A nanobody against a YlxR family protein

A lone cysteine lies within the site considered here, a stretch of helix and loop on a YlxR family protein from Eubacteriales. Around it, prolines and leucines offer nonpolar surface, bordered by lysines and glutamates. The binder is a nanobody of 118 residues. All structures and binding outcomes below come from computer prediction, not measurement.

Target sequence: MAQKPKPQKKIPQRKCVGCAERREKRELIRVVRLPDQGGVVLDDTGKKAGRGAYLCRNPACLKKALKARRLQNALECEIPPEVCEALTNEITKAAQSVIQNEDTKKGAPVSRVANRTPEKK

Starting binder: QVQLVESGGGLVQAGGSLRLSCAASGSTSSIFFMGWYRQAPGKQRDFLAVIYDDGSTYYADSVKGRFTISRDNAKNTAYLQMNSLKVEDTAVYYCAALDLGDIISFYWGQGTQVTVSS

This is the structural model for those sequences.
């Protein structure tokens, strides 16, 4: 109990390879080329060692990063298809979450202890 | 929009070979890759092989050396040549494509059953 509370850390910013805009790191998807030929993965912790690149969670940034080869150049390798699928899914999920929040907040199934009104099919 | 239709599935003896086809139709000019996946009952869908728009290929370790992906650009068709088939290769095989057109879309075919008997 002798420790003082630590100051609130600022969220580091990173540049999206698609749009070149700086965002808070937590707003971005990190793609990393692992060392020792460990491959390419999405890094949801931000702590994986290796060469990393960041993307906004939106379709335009992914498209530009792939078509203009900005992601490939940043990682110095081709992007494996399972990583492309995972990126597409993450970006589609983020877009669906935004749409669900704006269009039909009652339609999003947020299962918690809290009650929610069931919708008819 | 892109439509993918798989064909070539069926019953084959272990040790045998089979060639799957995936014909892409519609607005196919911005397809970034075409690939093959499979799903056995009760299991997750597994990646197998992909061919990119520049002709390069990539394989899952589990099928490297046994499966070969290729593409006929004139027909907008990708092929999966499967050799030395094993019972554990039994699954529904799916074609997939990533389209980088105006809207990024990941398309799936309906799947074709491959059954490998011992």
């Amino acid at each position: 109990m002798a420790q003082k509370p630590k100051p609130q850390k600022k969220i580091p910013q990173r540049k999206c390879v698609g749009c070149a805009e700086r965002r808070e790191k937590r707003e971005l998807i990190r793609v990393v080329r692992l060392p020792d030929q460990g491959g390419v993965v999405l890094d949801d912790t931000g702590k994986k060692a290796g060469r990393g690149a960041y993307l906004c969670r939106n379709p335009a940034c992914l498209k530009k990063a792939l078509k203009a080869r900005r992601l490939q150049n940043a990682l110095e390798c081709e992007i494996p298809p399972e990583v492309c699928e995972a990126l597409t899914n993450e970006i589609t999920k983020a877009a669906q979450s935004v749409i669900q929040n704006e269009d039909t907040k009652k339609g999003a199934p947020v299962s918690r202890v809290a009650n929610r009104t069931p919708e008819k099919k | 929009q892109v439509q993918l239709v798989e064909s070539g599935g069926g019953l084959v003896q272990a040790g045998g070979s089979l060639r799957l086809s995936c014909a892409a139709s519609g607005s196919t000019s911005s397809i970034f890759f075409m690939g093959w996946y499979r799903q056995a009952p009760g299991k997750q869908r597994d990646f197998l092989a992909v061919i990119y728009d520049d002709g390069s290929t990539y394989y899952a370790d589990s099928v490297k050396g046994r499966f070969t992906i290729s593409r006929d650009n004139a027909k907008n068709t990708a092929y999966l040549q499967m050799n030395s088939l094993k019972v554990e290769d039994t699954a529904v095989y799916y074609c997939a494509a990533l389209d980088l057109g105006d809207i990024i879309s990941f398309y799936w075919g309906q799947g074709t059953q491959v059954t490998v008997s011992s």

Residues are numbered sequentially along each chain, without an antibody numbering scheme. At the start, the binder's F33, F47, V50 and Y58 gather around target P81, while its CDR3 loop reaches target P59, L62, K63, L66, K67 and E85. Each round makes replacements in the binder, always starting from the best design so far and being compared with it.

Round 1. Y52D replaces a CDR2 tyrosine that hydrogen-bonds to the backbone of target I79. Bearing this replacement, the binder is predicted to bind with about the same strength. It adopts a different pose, in which D52 forms a salt bridge with target R69, so one polar contact may compensate for another. The starting design is retained.

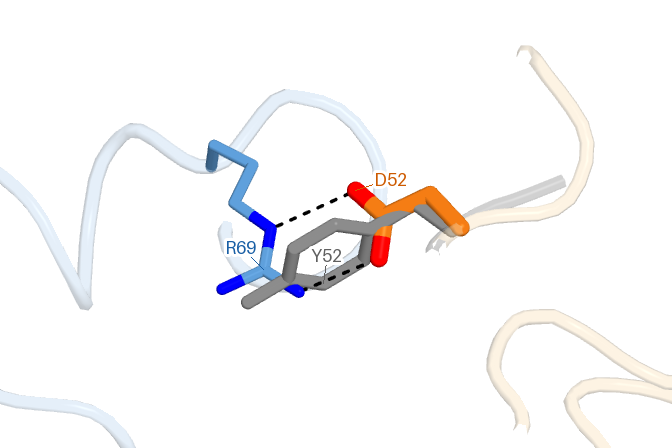
Y52D beside target R69, with the old side chain gray, the new one orange and target residues blue. Dashes in these pictures mark polar contacts in a single prediction; the text follows the consensus of the predictions, so the two can differ.

Round 2. L98H/L100Q/F106W alters CDR3, where L98 grazes target L66, C84 and T88, L100 rests against L66 and K67, and F106 lies against E85. For predicted binding, the combination is very harmful, and it is dropped. No reliable pose emerges. Polar groups in place of the leucines, or extra bulk at 106, could be responsible.

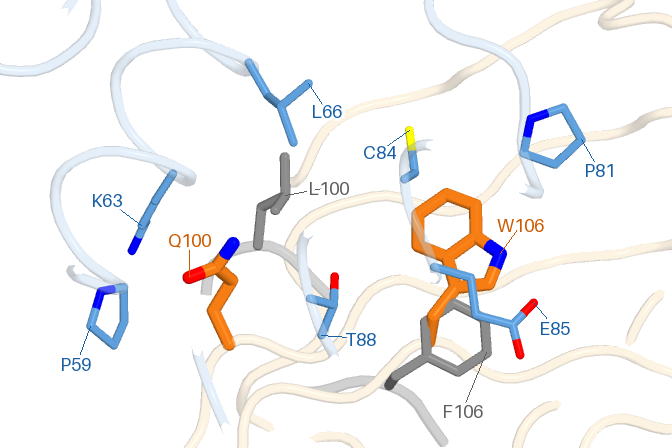
F106W and L100Q with target K63, L66, P81, C84 and E85.

Round 3. F33L/L100E/F106L changes the CDR1 ring that covers target P81 and C84, along with the CDR3 residues touching L66, K67 and E85. Following these replacements, the binder is expected to bind less tightly, so they are set aside. Its placement is uncertain, and the loss cannot be assigned to any one of them.

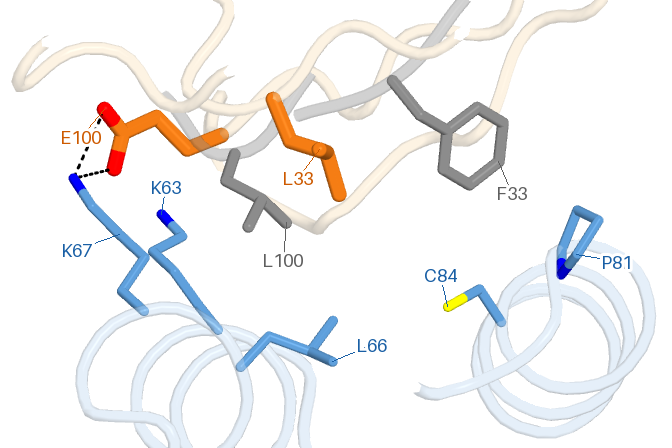
L100E and F33L with target K63, L66, K67, P81 and C84.

Round 4. G101R adds a long, charged side chain to a CDR3 glycine whose backbone hydrogen-bonds to target K63. Bearing G101R, the binder is predicted to bind less strongly, and glycine stays. The hydrogen bond survives. The cost may lie in lost backbone freedom, or in bringing positive charge near a lysine.

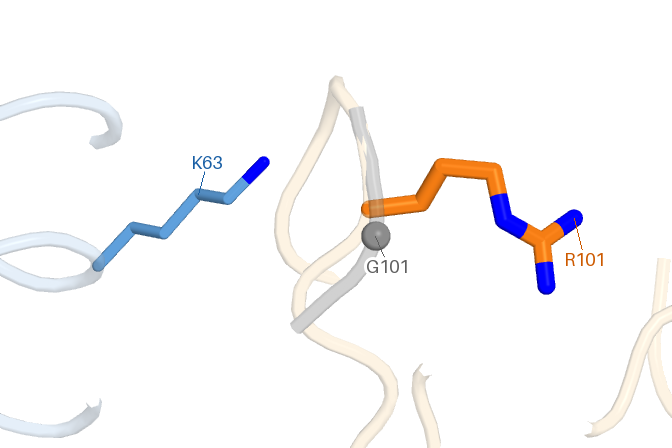
G101R next to target K63.

Round 5. I104P replaces a CDR3 isoleucine that leans on target P59, L62 and K63. For modelled binding, I104P is beneficial, and this variant becomes the best design so far. P104 still meets P59 and L62, and framework W108 gains a hydrogen bond to target E85, although binder Y58 and G101 lose their contacts. Proline restricts the backbone, which may hold the loop in a suitable shape while preserving nonpolar contact.

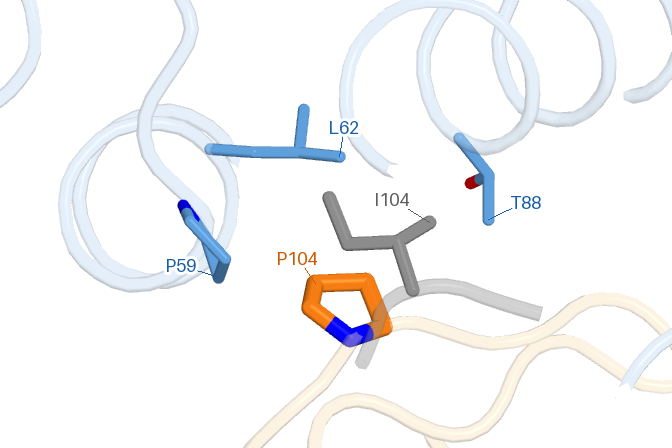
I104P with target P59, L62 and T88.

Round 6. F106Y adds a hydroxyl to the CDR3 ring lying against target E85. Following F106Y, the binder is expected to bind less tightly, so phenylalanine remains. Y106 touches the same glutamate without hydrogen-bonding to it. The larger, more polar ring may fit less well while earning nothing in return.

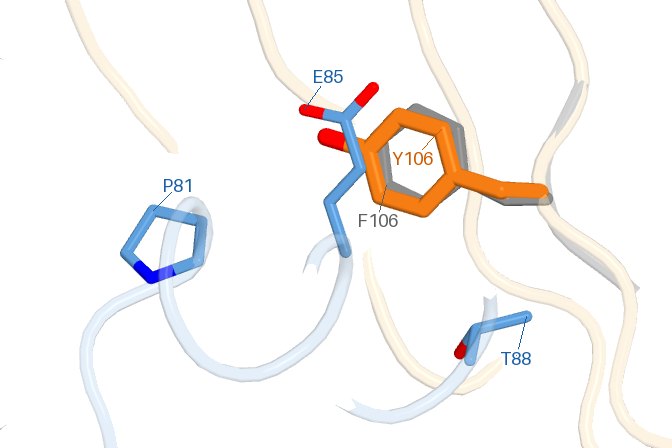
F106Y with target P81, E85 and T88.

Round 7. F33S/D102P removes the ring over target P81 and C84 and changes a CDR3 aspartate that only brushes P59. Bearing both replacements, the binder is predicted to bind less strongly, and neither is kept. The pose shifts, S33 has no lasting contact, and P102 remains marginal. Lost nonpolar cover at 33 is a plausible cause, though the new proline may also contribute.

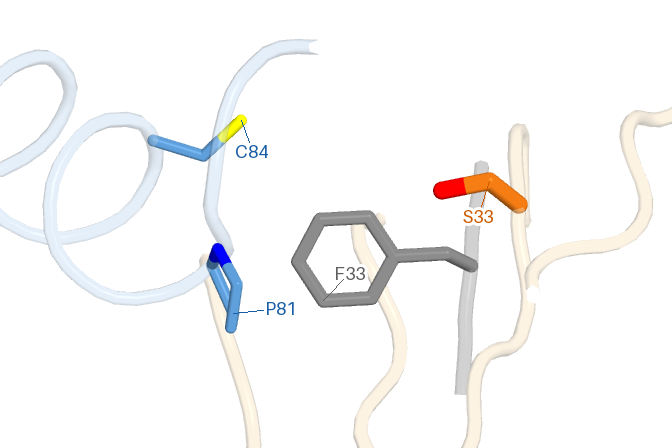
F33S with target P81 and C84.

Round 8. Y52T shortens the CDR2 tyrosine, which in this design only grazes target E78 and I79. For computed binding, Y52T is very harmful and is discarded. The binder has no dependable placement. Such light contacts do not explain so large a loss, especially as the starting design tolerated aspartate here.

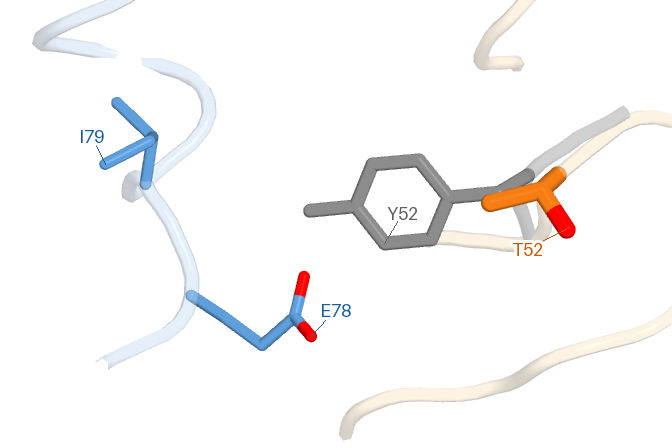
Y52T with target E78 and I79.

Round 9. Y52D/F106L replaces the same tyrosine near target E78 and I79, together with the ring against E85. Following this pair, the binder is expected to bind far less tightly, and no credible pose is found. Both are dropped. The neutral result for Y52D in round 1 came before P104 was present, so it does not single out F106L as the cause.

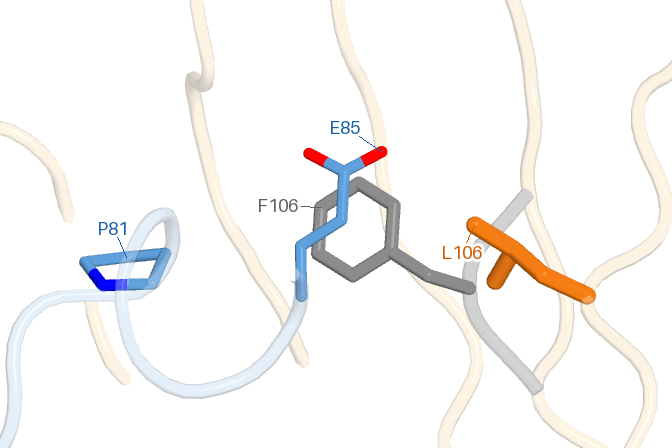
F106L with target P81 and E85.

Round 10. P104D/Y107F changes the proline touching target P59 and L62 and a CDR3 tyrosine with no stable contact. Bearing these replacements, the binder is predicted to bind less strongly, and they go no further. The pose shifts, and neither new residue engages the target consistently. A carboxylate is probably a poor partner for that nonpolar patch, although its effect is not isolated.

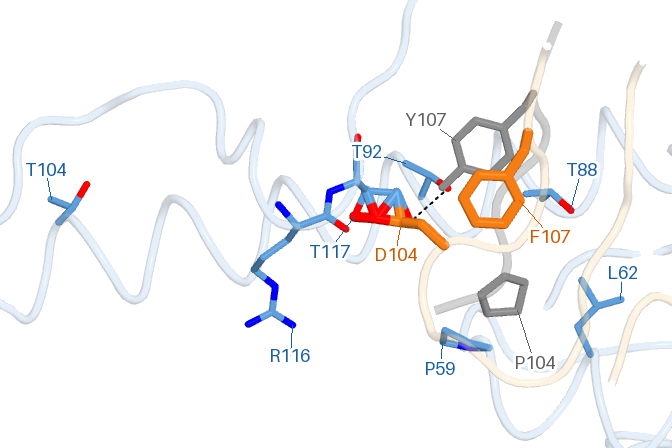
P104D and Y107F with target residues including P59, L62, T88 and T92.

Round 11. L98E puts an acid in place of the CDR3 leucine resting on target C84. For predicted binding, L98E is very harmful, so leucine stays. The modelled complex is too uncertain to interpret in detail. Burying a charge against the cysteine, close to target E85, would probably be costly, and the polar histidine tried here also belonged to a much weaker variant.

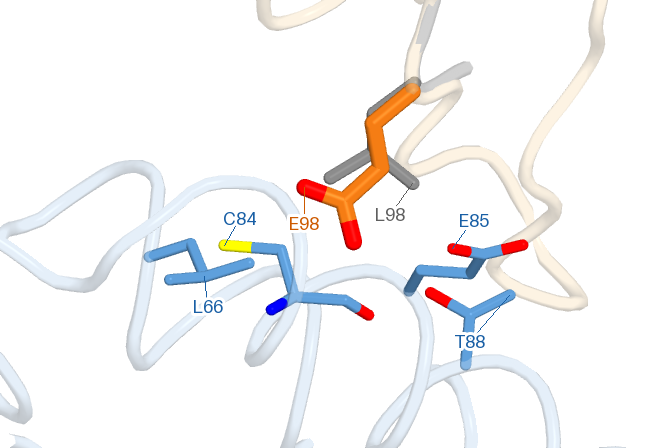
L98E with target L66, C84, E85 and T88.

Round 12. F33L/Y58T trims the ring on target P81 and C84 and a CDR2 tyrosine that no longer makes steady contact. Following these replacements, the binder is expected to bind far more tightly, making it the best design so far. L33 keeps P81, while T58 stays out of contact. Framework Y37 gains a hydrogen bond to target E82, and binder Y52 settles against E78, which also comes near the like-charged binder D54. Smaller side chains may let this face seat better, but the credit cannot be divided; F33L also appeared in the weaker variant of round 3.

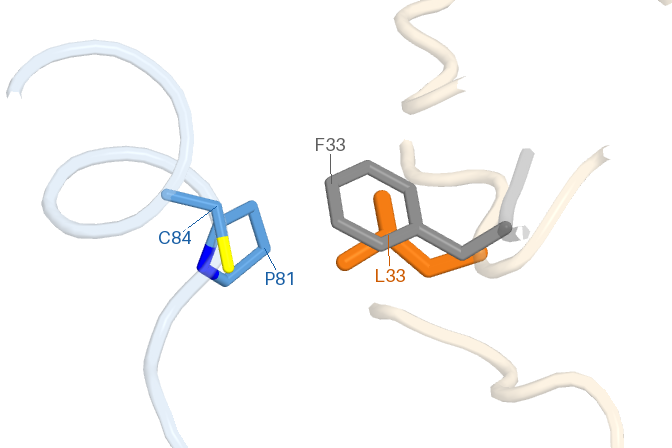
F33L with target P81 and C84.

Round 13. P104I restores isoleucine where proline now touches target P59, L62 and K63. Bearing P104I, the binder is predicted to bind less strongly, and proline is retained. I104 keeps those contacts and even adds target T88. Together with round 5, this suggests that backbone shape matters more here than extra contact.

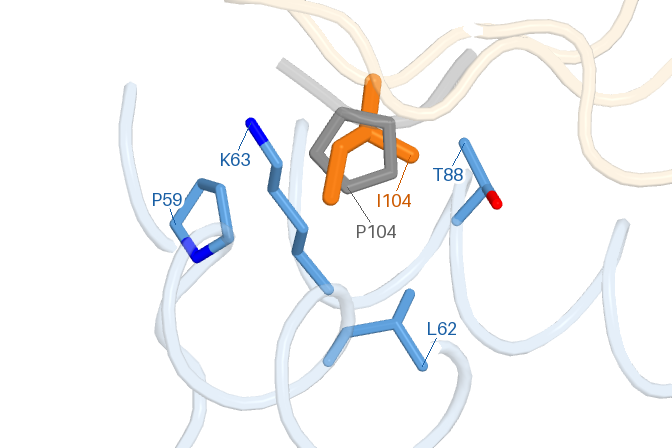
P104I with target P59, L62, K63 and T88.

Round 14. F32L/L33M/F106W changes the CDR1 residues on target L66 and P81, and the CDR3 ring on P81 and E85. For modelled binding, the set is harmful and is not kept. The pose shifts: L32 adds target K67, M33 merely skims Q72 and E78, and W106 trades E85 for C84. Binder F47 and V50 leave P81, and Y37 moves onto it, losing its bond to E82. This disturbed seating may account for the loss.

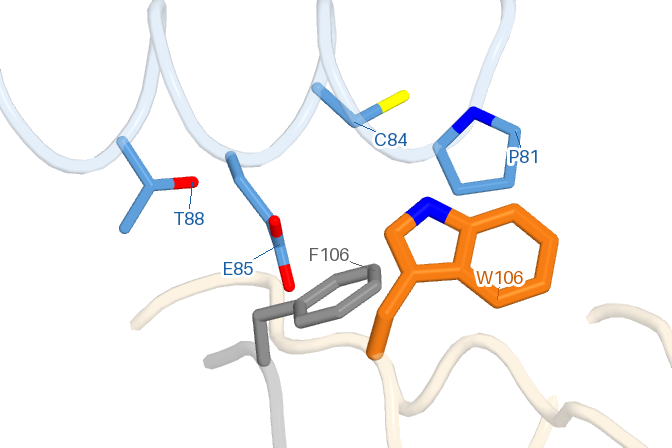
F106W with target P81, C84, E85 and T88.

Round 15. T28I/F32Y/I103F changes a CDR1 threonine without lasting contact, the ring on target L66, and a CDR3 isoleucine on P59. Following these replacements, the binder is expected to bind more tightly and becomes the best design so far. Y32 lies against target L66, Q72, E78 and C84, hydrogen-bonding to Q72, E78 and the I79 backbone. F103 extends from P59 to I91, T92 and A95, while I28 stays disengaged and binder Y37 loses its bond to E82. Both the new hydroxyl and the broader ring could help, but neither is tested alone.

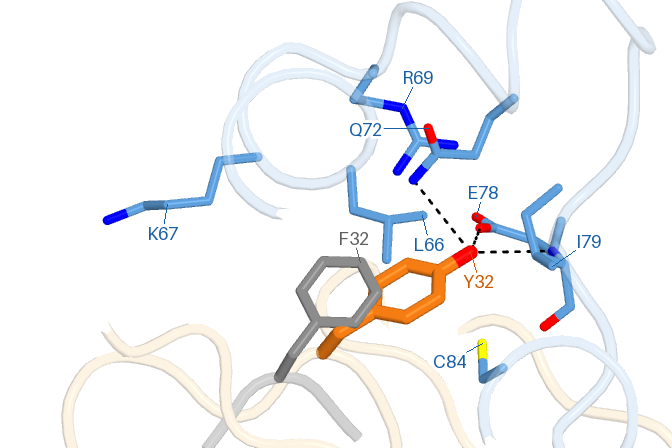
F32Y with target L66, Q72, E78, I79 and C84.

Round 16. Y52F/L100K/F103N alters the tyrosine that touches target E78 and bonds to the I79 backbone, the leucine on L66 and K67, and the ring spanning P59, I91, T92 and A95. Bearing all three, the binder is predicted to bind far less strongly, and they are discarded. No trustworthy pose remains. The missing hydroxyl, a lysine facing a lysine, and lost nonpolar surface are all possible causes.

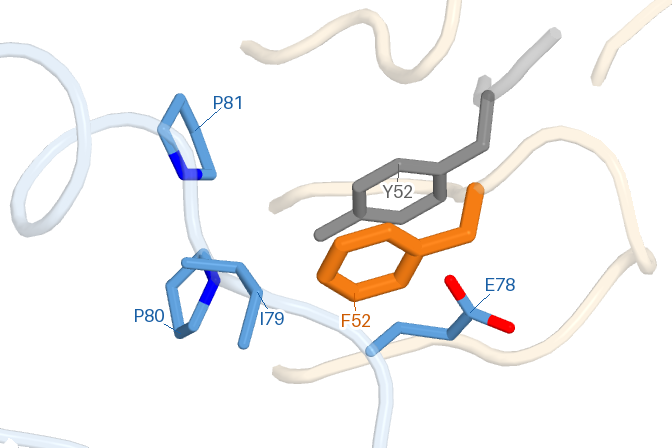
Y52F with target E78, I79, P80 and P81.

Round 17. F106W, now made alone, enlarges the ring against target P81, C84 and E85. For computed binding, it is very harmful, so F106 stays. W106 touches the same residues, but the pose shifts. Binder L100 and G101 gain contact with target K63, while Y32 loses its hydrogen bonds to Q72 and E78. The bulkier ring probably displaces the binder enough to disturb CDR1.

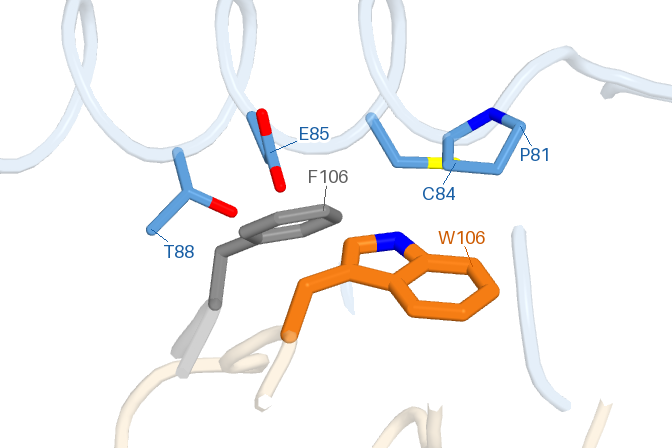
F106W with target P81, C84, E85 and T88.

Round 18. G101L replaces the glycine that now only brushes target K63. Following G101L, the binder is expected to bind less tightly, and glycine is kept. L101 remains peripheral. Binder D53 gains a salt bridge to target K67, but Y32 no longer rests against Q72 and E78 or bonds to the I79 backbone. Since arginine and leucine both fare worse, the loop probably needs glycine's small size or flexibility.

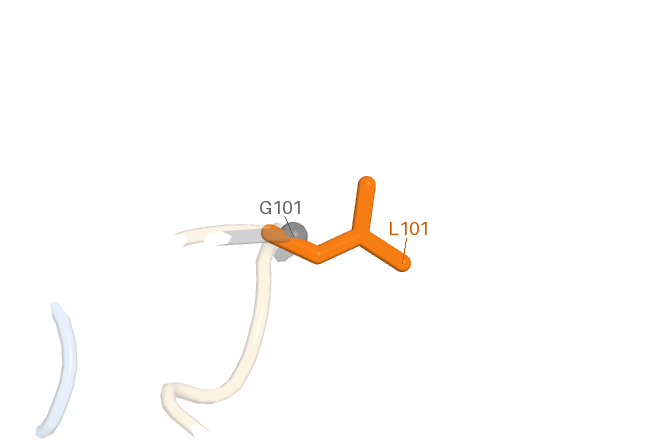
G101L, with no target residue near enough to be drawn.

The best design overall is that of round 15, carrying T28I/F32Y/F33L/Y58T/I103F/I104P. Its interface is modelled with confidence, and it is predicted to bind far more strongly than the starting binder.

Final binder: QVQLVESGGGLVQAGGSLRLSCAASGSISSIYLMGWYRQAPGKQRDFLAVIYDDGSTTYADSVKGRFTISRDNAKNTAYLQMNSLKVEDTAVYYCAALDLGDFPSFYWGQGTQVTVSS

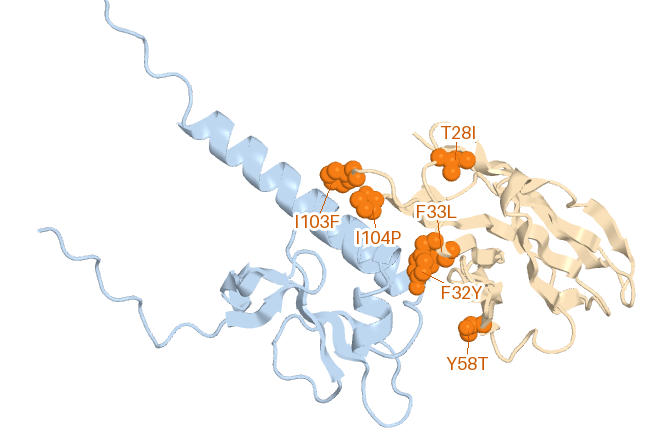
The final complex, with the target pale blue, the binder pale orange and side chains that differ from the start as orange spheres.

For this target, the predictions favor closely fitted nonpolar side chains over P81 and C84, supplied by the binder's L33, V50, L98 and F106. Position 106 does best as phenylalanine, with both tyrosine and tryptophan weakening predicted binding. Along the neighboring helices, the favored design places L100 on target L66 and K67, F103 between P59 and the I91–A95 stretch, and P104 on P59, L62 and K63, with glycine at 101.

The target's loop offers hydrogen bonds, met by tyrosines at binder positions 32 and 52: both reach the I79 backbone, and Y32 also bonds to Q72 and E78. Binder D53 pairs with target R69, D102 with K63, and W108 with E85, although none of these is tested alone. The predictions argue against charge at 98, extra bulk at 101 or 106, and threonine at 52. With less certainty, because they were tried only in combination, they also disfavor polar residues at 33, 100, 103 and 104.